# Mutational analysis of an antibody Fv against a plasmid stabilization system protein

The target was a plasmid stabilization system protein from Cytophagales.

Target sequence: MQYHFEVKEEAADEISDAFTWYEGQKEGLGVEFVNLLEGYFNRITENPLLYPIGSGEERVAVLKRFPYKVVYGIEKETIVVYAVFHTSRNPEDLER

Starting Fv, numbered sequentially along each chain: VH: EVQLQQSGPELVKPGASVKISCKASGYIDTNDYENWMKQSPEKSLEWIGEIDLEDGETTDNQKFKAKATLTVDKSSSTAYMQLKSLTSEDSAVYYCARGAFIYWGQGTSVTVSS VL: DIVLTQSPASLAVSLGQRATISCRASESNGFLIQPTFQWYQQKPGQPPKVLIYAEDIRASGVPARFSGSGSGTDFSLNIHPVEEDDIAMYFCQQLRGGSYTFGGGTKLEIK

Predicted starting complex, target first:
């Protein structure tokens, strides 16, 4: 089944903030982050059930290389990315 | 900044194999990926594949999956690409790159002569 | 795979004038706000050298006369003013996670 793919505005802002922060650390590091993240989005699109359920019906993909995670879910025929945030954040934020 | 030094030119016969090395020096971060590219004469660059320098996992361009094998030796900070069953179509310059393609090796010329 | 169509294949420009190189992607290359689209210069016998990354960010040490722009599927590299040192091949590239493709190249010459 082919799914539509949506990134919530809050998640898009988190991605933009991370890009800017990593570019401030090292030239090109923001591109490395975004490119890796897109790889995760592509894998989720190909198999939305690939990554484990974290809380409720939300699934969590933990990124290699970068201390970030992707929180997403499936709403009918749409994959929705709710958040992309730093793994050192309090786990309660994942549960809502 | 990382610097990438590739092994020297290769002149080989059809059907042979060759193993190209790419050694990193300077600032080295094994929490990175290394990419390999082919550039044939009069052709654009083609992406061959990518290897995770930490765990050795690869993502390959389907076109090159049977042709190229990527490996890494973390102890020597050296990545390798082996090309097998060489034909004249494999004659090209091969590059390694890191850091979202910001850092490139100098290239390795492979010539397959009949 | 995203196919990149680069034009022109060859471009001759007078010193001090503007050179514009176009790259068109067969589809949009990302889910994200920040595009992963890059431009390279390659001189004979040398590896490619990144000029522009993330669509419009100039790489360290690259002169301000190089600039990138574009959105969606249409991207451009501008060189203004063109100098003799700019004689080279130029390539565009898209970086869609796990799939990377390059344009066919543009040869820049001084007439």
């Amino acid at each position: 089944m082919q799914y539509h793919f949506e990134v919530k505005e809050e998640a898009a802002d988190e991605i933009s903030d991370a890009f800017t922060w990593y570019e401030g650390q090292k030239e090109g590091l923001g591109v490395e982050f975004v490119n890796l993240l897109e790889g995760y989005f592509n894998r989720i699109t190909e198999n939305p059930l690939l990554y484990p359920i974290g809380s409720g019906e939300e699934r969590v993909a933990v990124l290699k290389r970068f201390p970030y995670k992707v929180v997403y879910g499936i709403e009918k025929e749409t994959i929705v990315v709710y958040a992309v945030f730093h793994t050192s954040r309090n786990p309660e934020d994942l549960e809502r | 900044e990382v610097q990438l030094q590739q092994s020297g030119p290769e002149l080989v016969k059809p059907g042979a194999s060759v193993k190209i090395s790419c050694k990193a020096s300077g600032y080295i971060d094994t929490n990175d990926y290394e990419n390999w590219m082919k550039q044939s004469p009069e052709k654009s660059l083609e992406w061959i594949g990518e290897i995770d320098l930490e765990d050795g996992e690869t993502t390959d361009n389907q076109k090159f999956k049977a042709k190229a094998t990527l490996t890494v030796d973390k102890s020597s900070s050296t990545a390798y690409m082996q090309l097998k069953s060489l034909t004249s179509e494999d004659s090209a310059v091969y590059y390694c790159a890191r850091g979202a393609f910001i850092y490139w090796g100098q290239g390795t010329s492979v010539t397959v002569s009949s | 795979d995203i196919v990149l169509t680069q034009s022109p294949a060859s471009l001759a420009v007078s010193l001090g004038q503007r050179a514009t190189i176009s790259c068109r992607a067969s589809e949009s290359n990302g889910f994200l706000i920040q595009p992963t689209f890059q431009w390279y210069q390659q001189k004979p016998g040398q590896p490619p050298k990144v000029l522009i990354y993330a669509e419009d960010i100039r790489a360290s040490g690259v002169p301000a006369r190089f600039s990138g722009s574009g959105s969606g599927t249409d991207f451009s590299l501008n060189i203004h003013p063109v100098e003799e040192d700019d004689i080279a091949m130029y390539f565009c590239q898209q970086l869609r996670g796990g799939s990377y493709t390059f344009g066919g190249g543009t040869k820049l010459e001084i007439k």

All structures and binding outcomes were predicted computationally, not measured.

## Variant 1

Arginine in place of both heavy Ala100 and light Tyr53, with tyrosine in place of light Ser60, made predicted binding far weaker than in the parent, the starting design. No reliable pose emerged. Both arginines replaced residues lying against target Val31, possibly an unfavorable setting for charge.

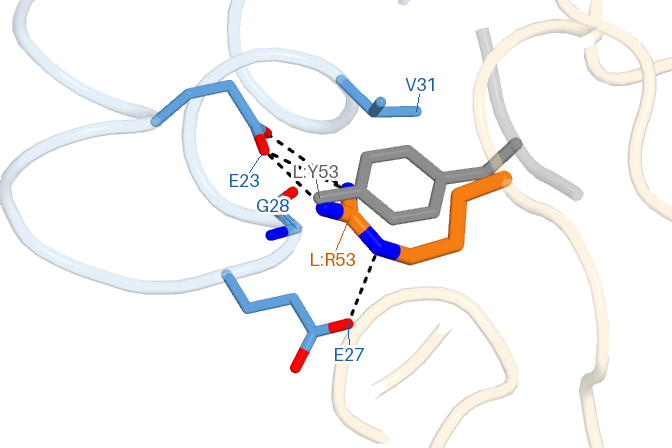
Arginine (orange) in place of light Tyr53 (gray), with target Glu23, Glu27, Gly28 and Val31 (blue). Only one of the repeated predictions is pictured each time, with dashes for its possible hydrogen bonds; the text goes by what most predictions agree on, which may be fewer bonds.

## Variant 2

The light chain received leucine in place of Phe31, glycine in place of Leu32 and phenylalanine in place of Tyr53. The variant scored as far inferior and could not be placed confidently. The mutations reduced bulk that had covered target Phe41 and removed the hydroxyl that had bonded to target Glu23.

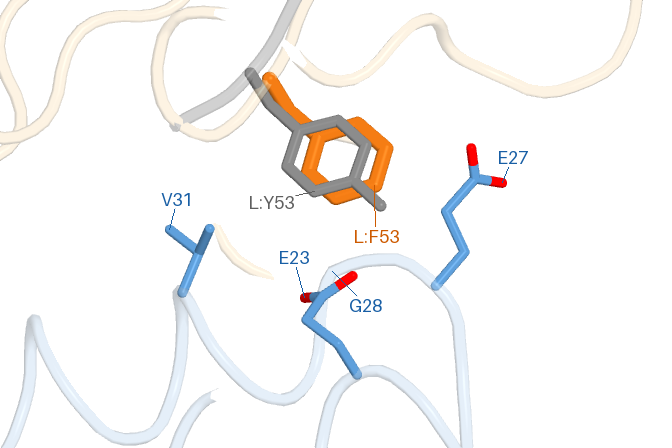
Phenylalanine in place of light Tyr53, overlaid on the parent's pose, with target Glu23 and Val31.

## Variant 3

With methionine in place of light Gln34, glutamate in place of light Tyr53 and glutamine in place of light Tyr100, predicted binding was much weaker. Methionine added contact with target Val34, but the tyrosines' packing and hydrogen bonds at target Glu23 and Asn35 disappeared, probably outweighing that gain.

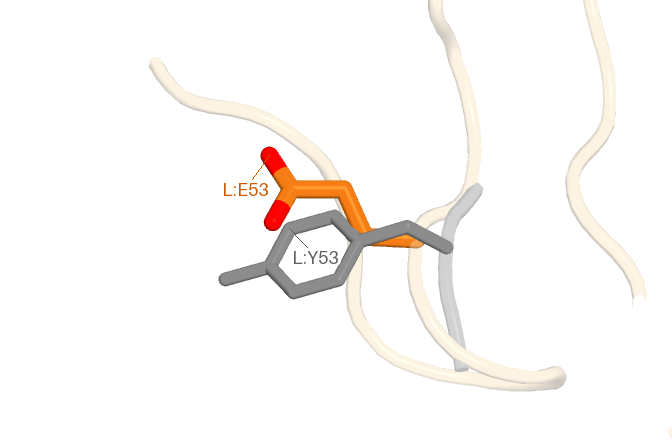
Glutamate in place of light Tyr53, with the parent overlaid on the new pose.

## Variant 4

Arginine in place of heavy Tyr27, serine in place of heavy Asp32 and glutamate in place of light Gln38 gave a far inferior score. Serine removed an acid near target Glu32 but forfeited the salt bridge to target Arg65. The pose shifted, and heavy Tyr33 left target Leu36.

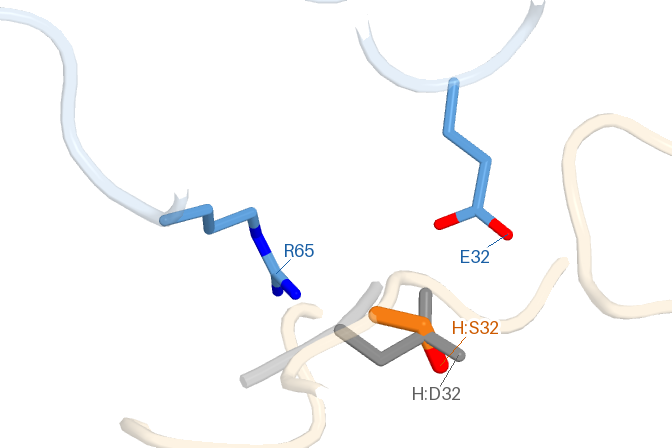
Serine in place of heavy Asp32, with target Glu32 and Arg65.

## Variant 5

Valine in place of heavy Gly99 and isoleucine in place of heavy Ala100 greatly weakened predicted binding, leaving no dependable pose. The alanine had fitted against target Val31 and Glu32, where branched side chains may have lacked room.

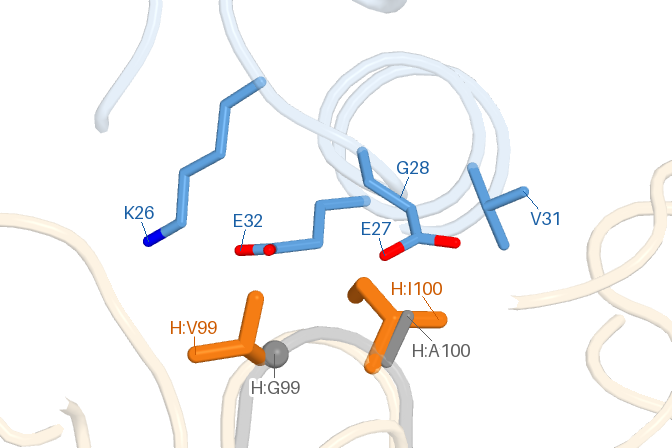
Valine and isoleucine in place of heavy Gly99 and Ala100, overlaid on the parent's pose, with target Val31 and Glu32.

## Variant 6

This variant had glutamate in place of heavy Asp55, serine in place of light Ala54 and glycine in place of light Ala59, and was inferior by the score. The salt bridge to target Lys64 survived, but light Tyr53 lost target Gly28. Serine still met target Phe19, whose ring may prefer a nonpolar neighbor.

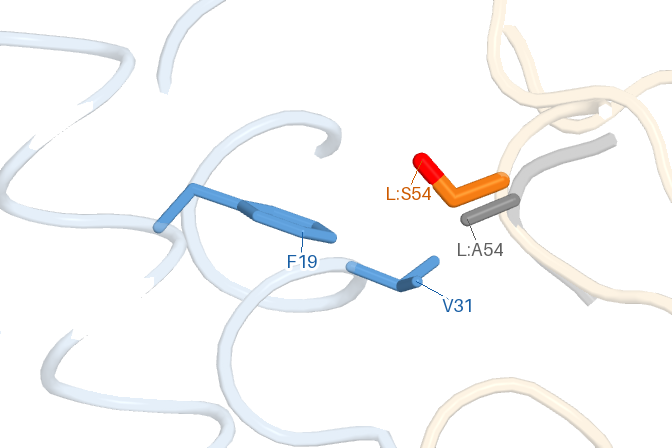
Serine in place of light Ala54, with target Phe19 and Val31.

## Variant 7

Leucine in place of heavy Asn31, aspartate in place of light Gly30 and arginine in place of light Gln38 left predicted binding far weaker. Leucine could not reproduce the asparagine's side-chain hydrogen bond to the backbone of target Arg65, although the pose was too uncertain to establish a cause.

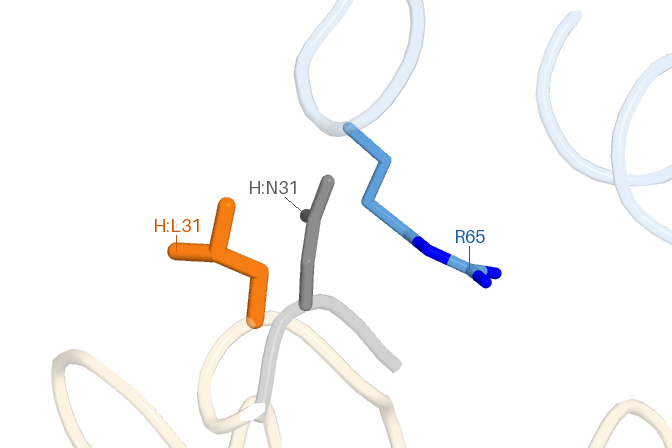
Leucine in place of heavy Asn31, overlaid on the parent's pose, with target Arg65.

## Variant 8

With threonine in place of heavy Asp55 and aspartate in place of heavy Ile102, the score was far inferior. One salt bridge to target Lys64 vanished, as did packing against target Glu27, which may have repelled the new acid. Light Tyr53 also lost target Glu23.

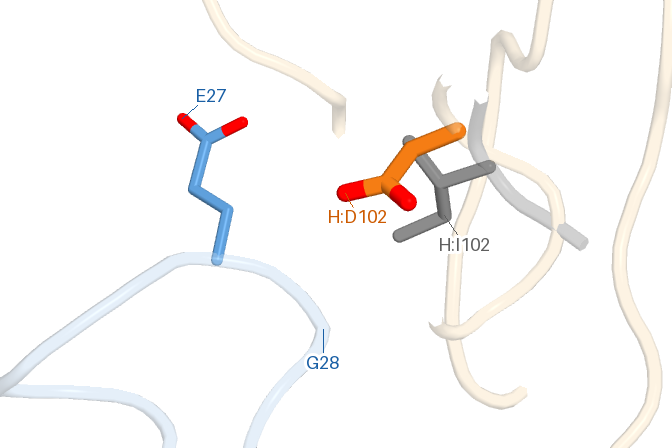
Aspartate in place of heavy Ile102, with target Glu27 and Gly28.

## Variant 9

Leucine in place of heavy Ile102, serine in place of light Thr36 and aspartate in place of light Ser60 weakened predicted binding. Leucine preserved packing against target Glu27. Aspartate kept the backbone hydrogen bond to that glutamate but brought a like charge close, a plausible penalty.

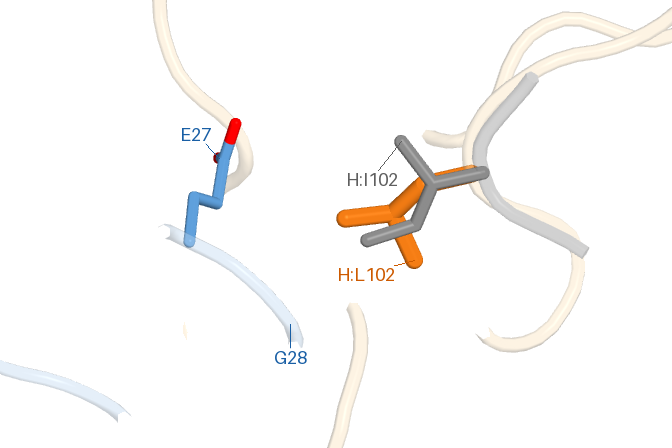
Leucine in place of heavy Ile102, with target Glu27 and Gly28.

## Variant 10

Tyrosine in place of both heavy Asp32 and light Phe31, with leucine in place of light Gln34, strengthened predicted binding, and this variant became the parent. Heavy Tyr32 exchanged a salt bridge for packing against target Leu29, Arg65 and Phe66, and removed the charge beside target Glu32. Light Tyr31 kept the ring's contacts and added a hydrogen bond to target Thr45, while light Leu34 extended from target Phe19 to Ser16 and Val34. Together these gains apparently outweighed heavy Asn31 losing target Arg65.

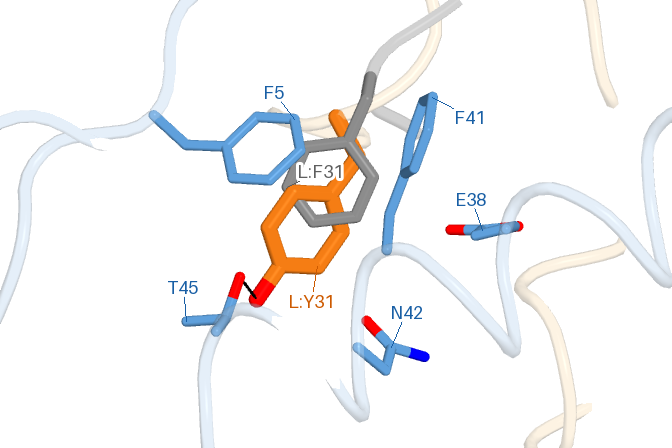
Tyrosine in place of light Phe31, with target Phe5, Phe41 and Thr45.

## Variant 11

The light chain took leucine in place of Ile33, phenylalanine in place of Ala59 and lysine in place of Leu95. Superior by the score, this became the parent. Light Leu33 gave up target Ala12, but light Phe59 rested against target Glu27, which alanine had only grazed. Light Lys95 hydrogen-bonded to the backbone of target Asn35 and lay along target Glu38, whose charge may have suited it.

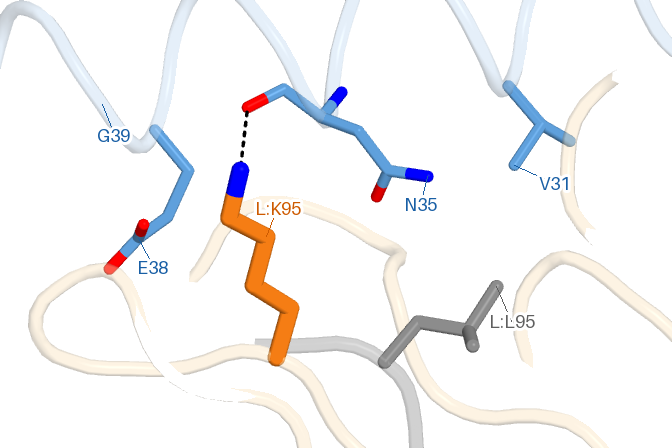
Lysine in place of light Leu95, with target Asn35 and Glu38.

## Variant 12

Glutamine in place of light Thr36, alanine in place of light Glu55 and valine in place of light Gly98 made predicted binding much weaker. Glutamine gained a hydrogen bond to target Asn35, but the glycine's backbone bond to target Glu38 was lost. Valine may have disfavored the required loop conformation.

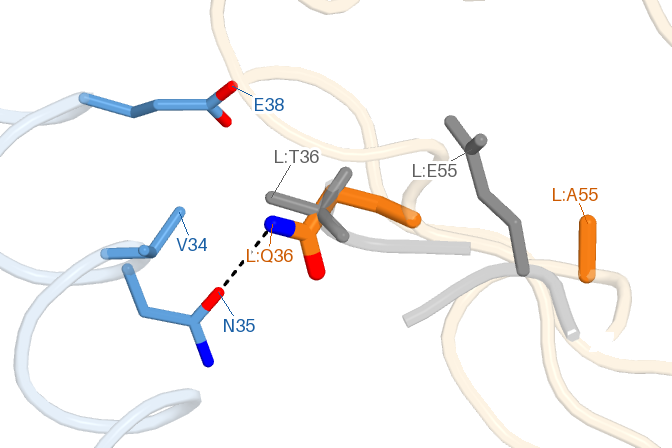
Glutamine and alanine in place of light Thr36 and Glu55, with target Val34, Asn35 and Glu38.

## Variant 13

Valine in place of heavy Ile102 and proline in place of light Tyr53 scored as far inferior. Valine, like the parent's isoleucine, only brushed the target. The likelier cause was loss of the tyrosine's hydrogen bond to target Glu23 and its packing across target Glu23, Glu27 and Val31.

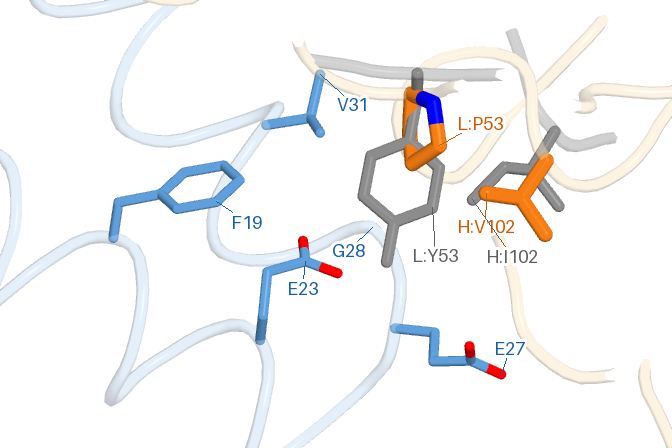
Proline in place of light Tyr53 and valine in place of heavy Ile102, with target Glu23, Glu27 and Val31.

## Variant 14

With tyrosine in place of both heavy Ala100 and light Gly30, and valine in place of light Leu34, predicted binding was far weaker. Heavy Tyr100 met target Glu32 and Asn35 instead of Val31. Valine touched target Phe19 and Val34, perhaps being too short for the leucine's site at target Ile15, Leu37, Glu38 and Phe41.

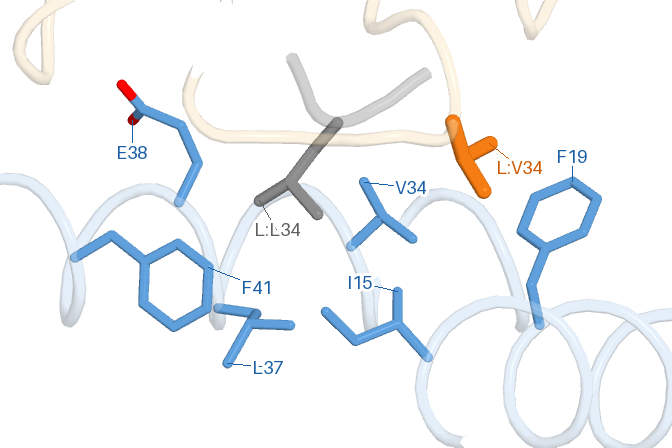
Valine in place of light Leu34, with target Ile15, Phe19, Val34 and Leu37.

## Variant 15

The light chain carried isoleucine in place of Pro35, valine in place of Arg58 and arginine in place of Ser60. The score was far inferior, even though isoleucine reached target Phe19 and the new arginine formed a salt bridge with target Glu27. Light Leu34 lost target Ile15 and Leu37, suggesting that proline had helped position the loop.

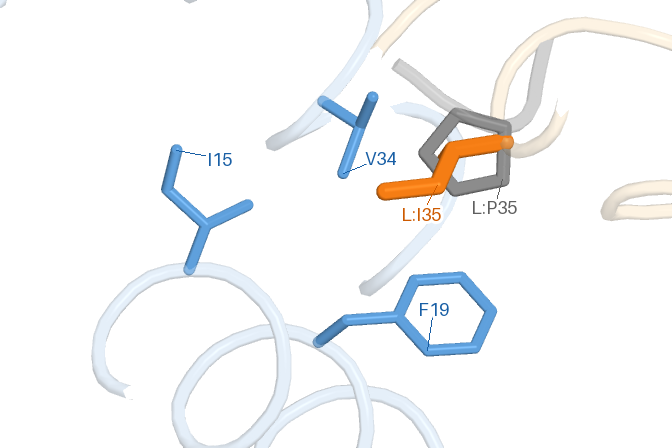
Isoleucine in place of light Pro35, with target Ile15, Phe19 and Val34.

## Variant 16

Aspartate in place of heavy Tyr32 and glutamate in place of light Leu34 sharply weakened predicted binding. Aspartate restored the salt bridge to target Arg65, but also the like charge near target Glu32. Glutamate contacted only target Val34, presumably because the leucine's largely hydrophobic site disfavored an acid.

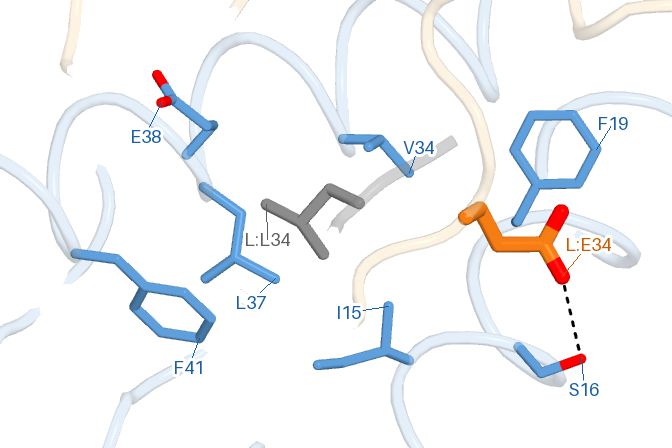
Glutamate in place of light Leu34, with target Ile15, Val34, Leu37 and Phe41.

## Variant 17

Phenylalanine in place of heavy Ile102 and tyrosine in place of light Leu32 gave stronger predicted binding, and both were retained. Phenylalanine lay against target Glu27 and Gly28, which isoleucine had scarcely reached. Neither residue at light position 32 made a persistent contact, so the phenylalanine was the more visible change, although its contribution was not isolated.

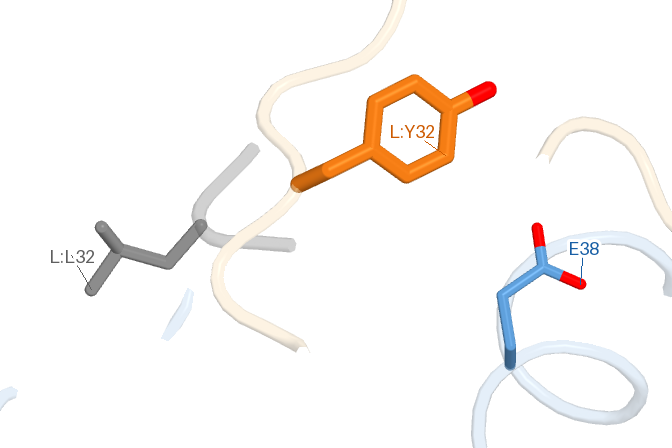
Tyrosine in place of light Leu32, with the parent overlaid on the new pose and target Glu38 shown.

## Final design and target preferences

Variant 17 was the best overall and far superior to the start by the score, combining the mutations of variants 10, 11 and 17.

Final sequence: VH: EVQLQQSGPELVKPGASVKISCKASGYIDTNYYENWMKQSPEKSLEWIGEIDLEDGETTDNQKFKAKATLTVDKSSSTAYMQLKSLTSEDSAVYYCARGAFFYWGQGTSVTVSS VL: DIVLTQSPASLAVSLGQRATISCRASESNGYYLLPTFQWYQQKPGQPPKVLIYAEDIRFSGVPARFSGSGSGTDFSLNIHPVEEDDIAMYFCQQKRGGSYTFGGGTKLEIK

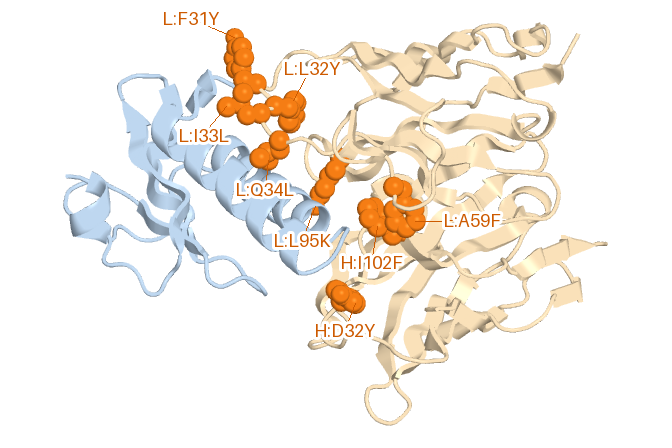
The final complex, with the target pale blue, the binder pale orange and side chains differing from the start as orange spheres.

The predictions favored aromatic residues around target Glu27: light Tyr53, which also hydrogen-bonded to target Glu23, light Phe59 and heavy Phe102. The target's hydrophobic surface was matched by nonpolar light-chain residues, with Leu34 against target Ile15, Leu37 and Phe41, Pro35 against target Val34, and Ala54 and Ile57 against target Phe19. Light Lys95 and Tyr100 supplied hydrogen bonds to target Asn35, as did the backbones of light Gly97 and Gly98 to target Glu38. Acids were favored opposite lysines, with heavy Asp52, Asp55 and Glu57 at target Lys64 and heavy Asp29 at target Lys26, whereas target Arg65 was covered by heavy Tyr32 and Tyr33.

The predictions disfavored variants that replaced light Tyr53, Pro35 or Gly98, enlarged heavy Ala100, shortened or charged light Leu34, or put acids beside target Glu27 or Glu32. Because every variant combined mutations, these preferences for individual positions remain inferences.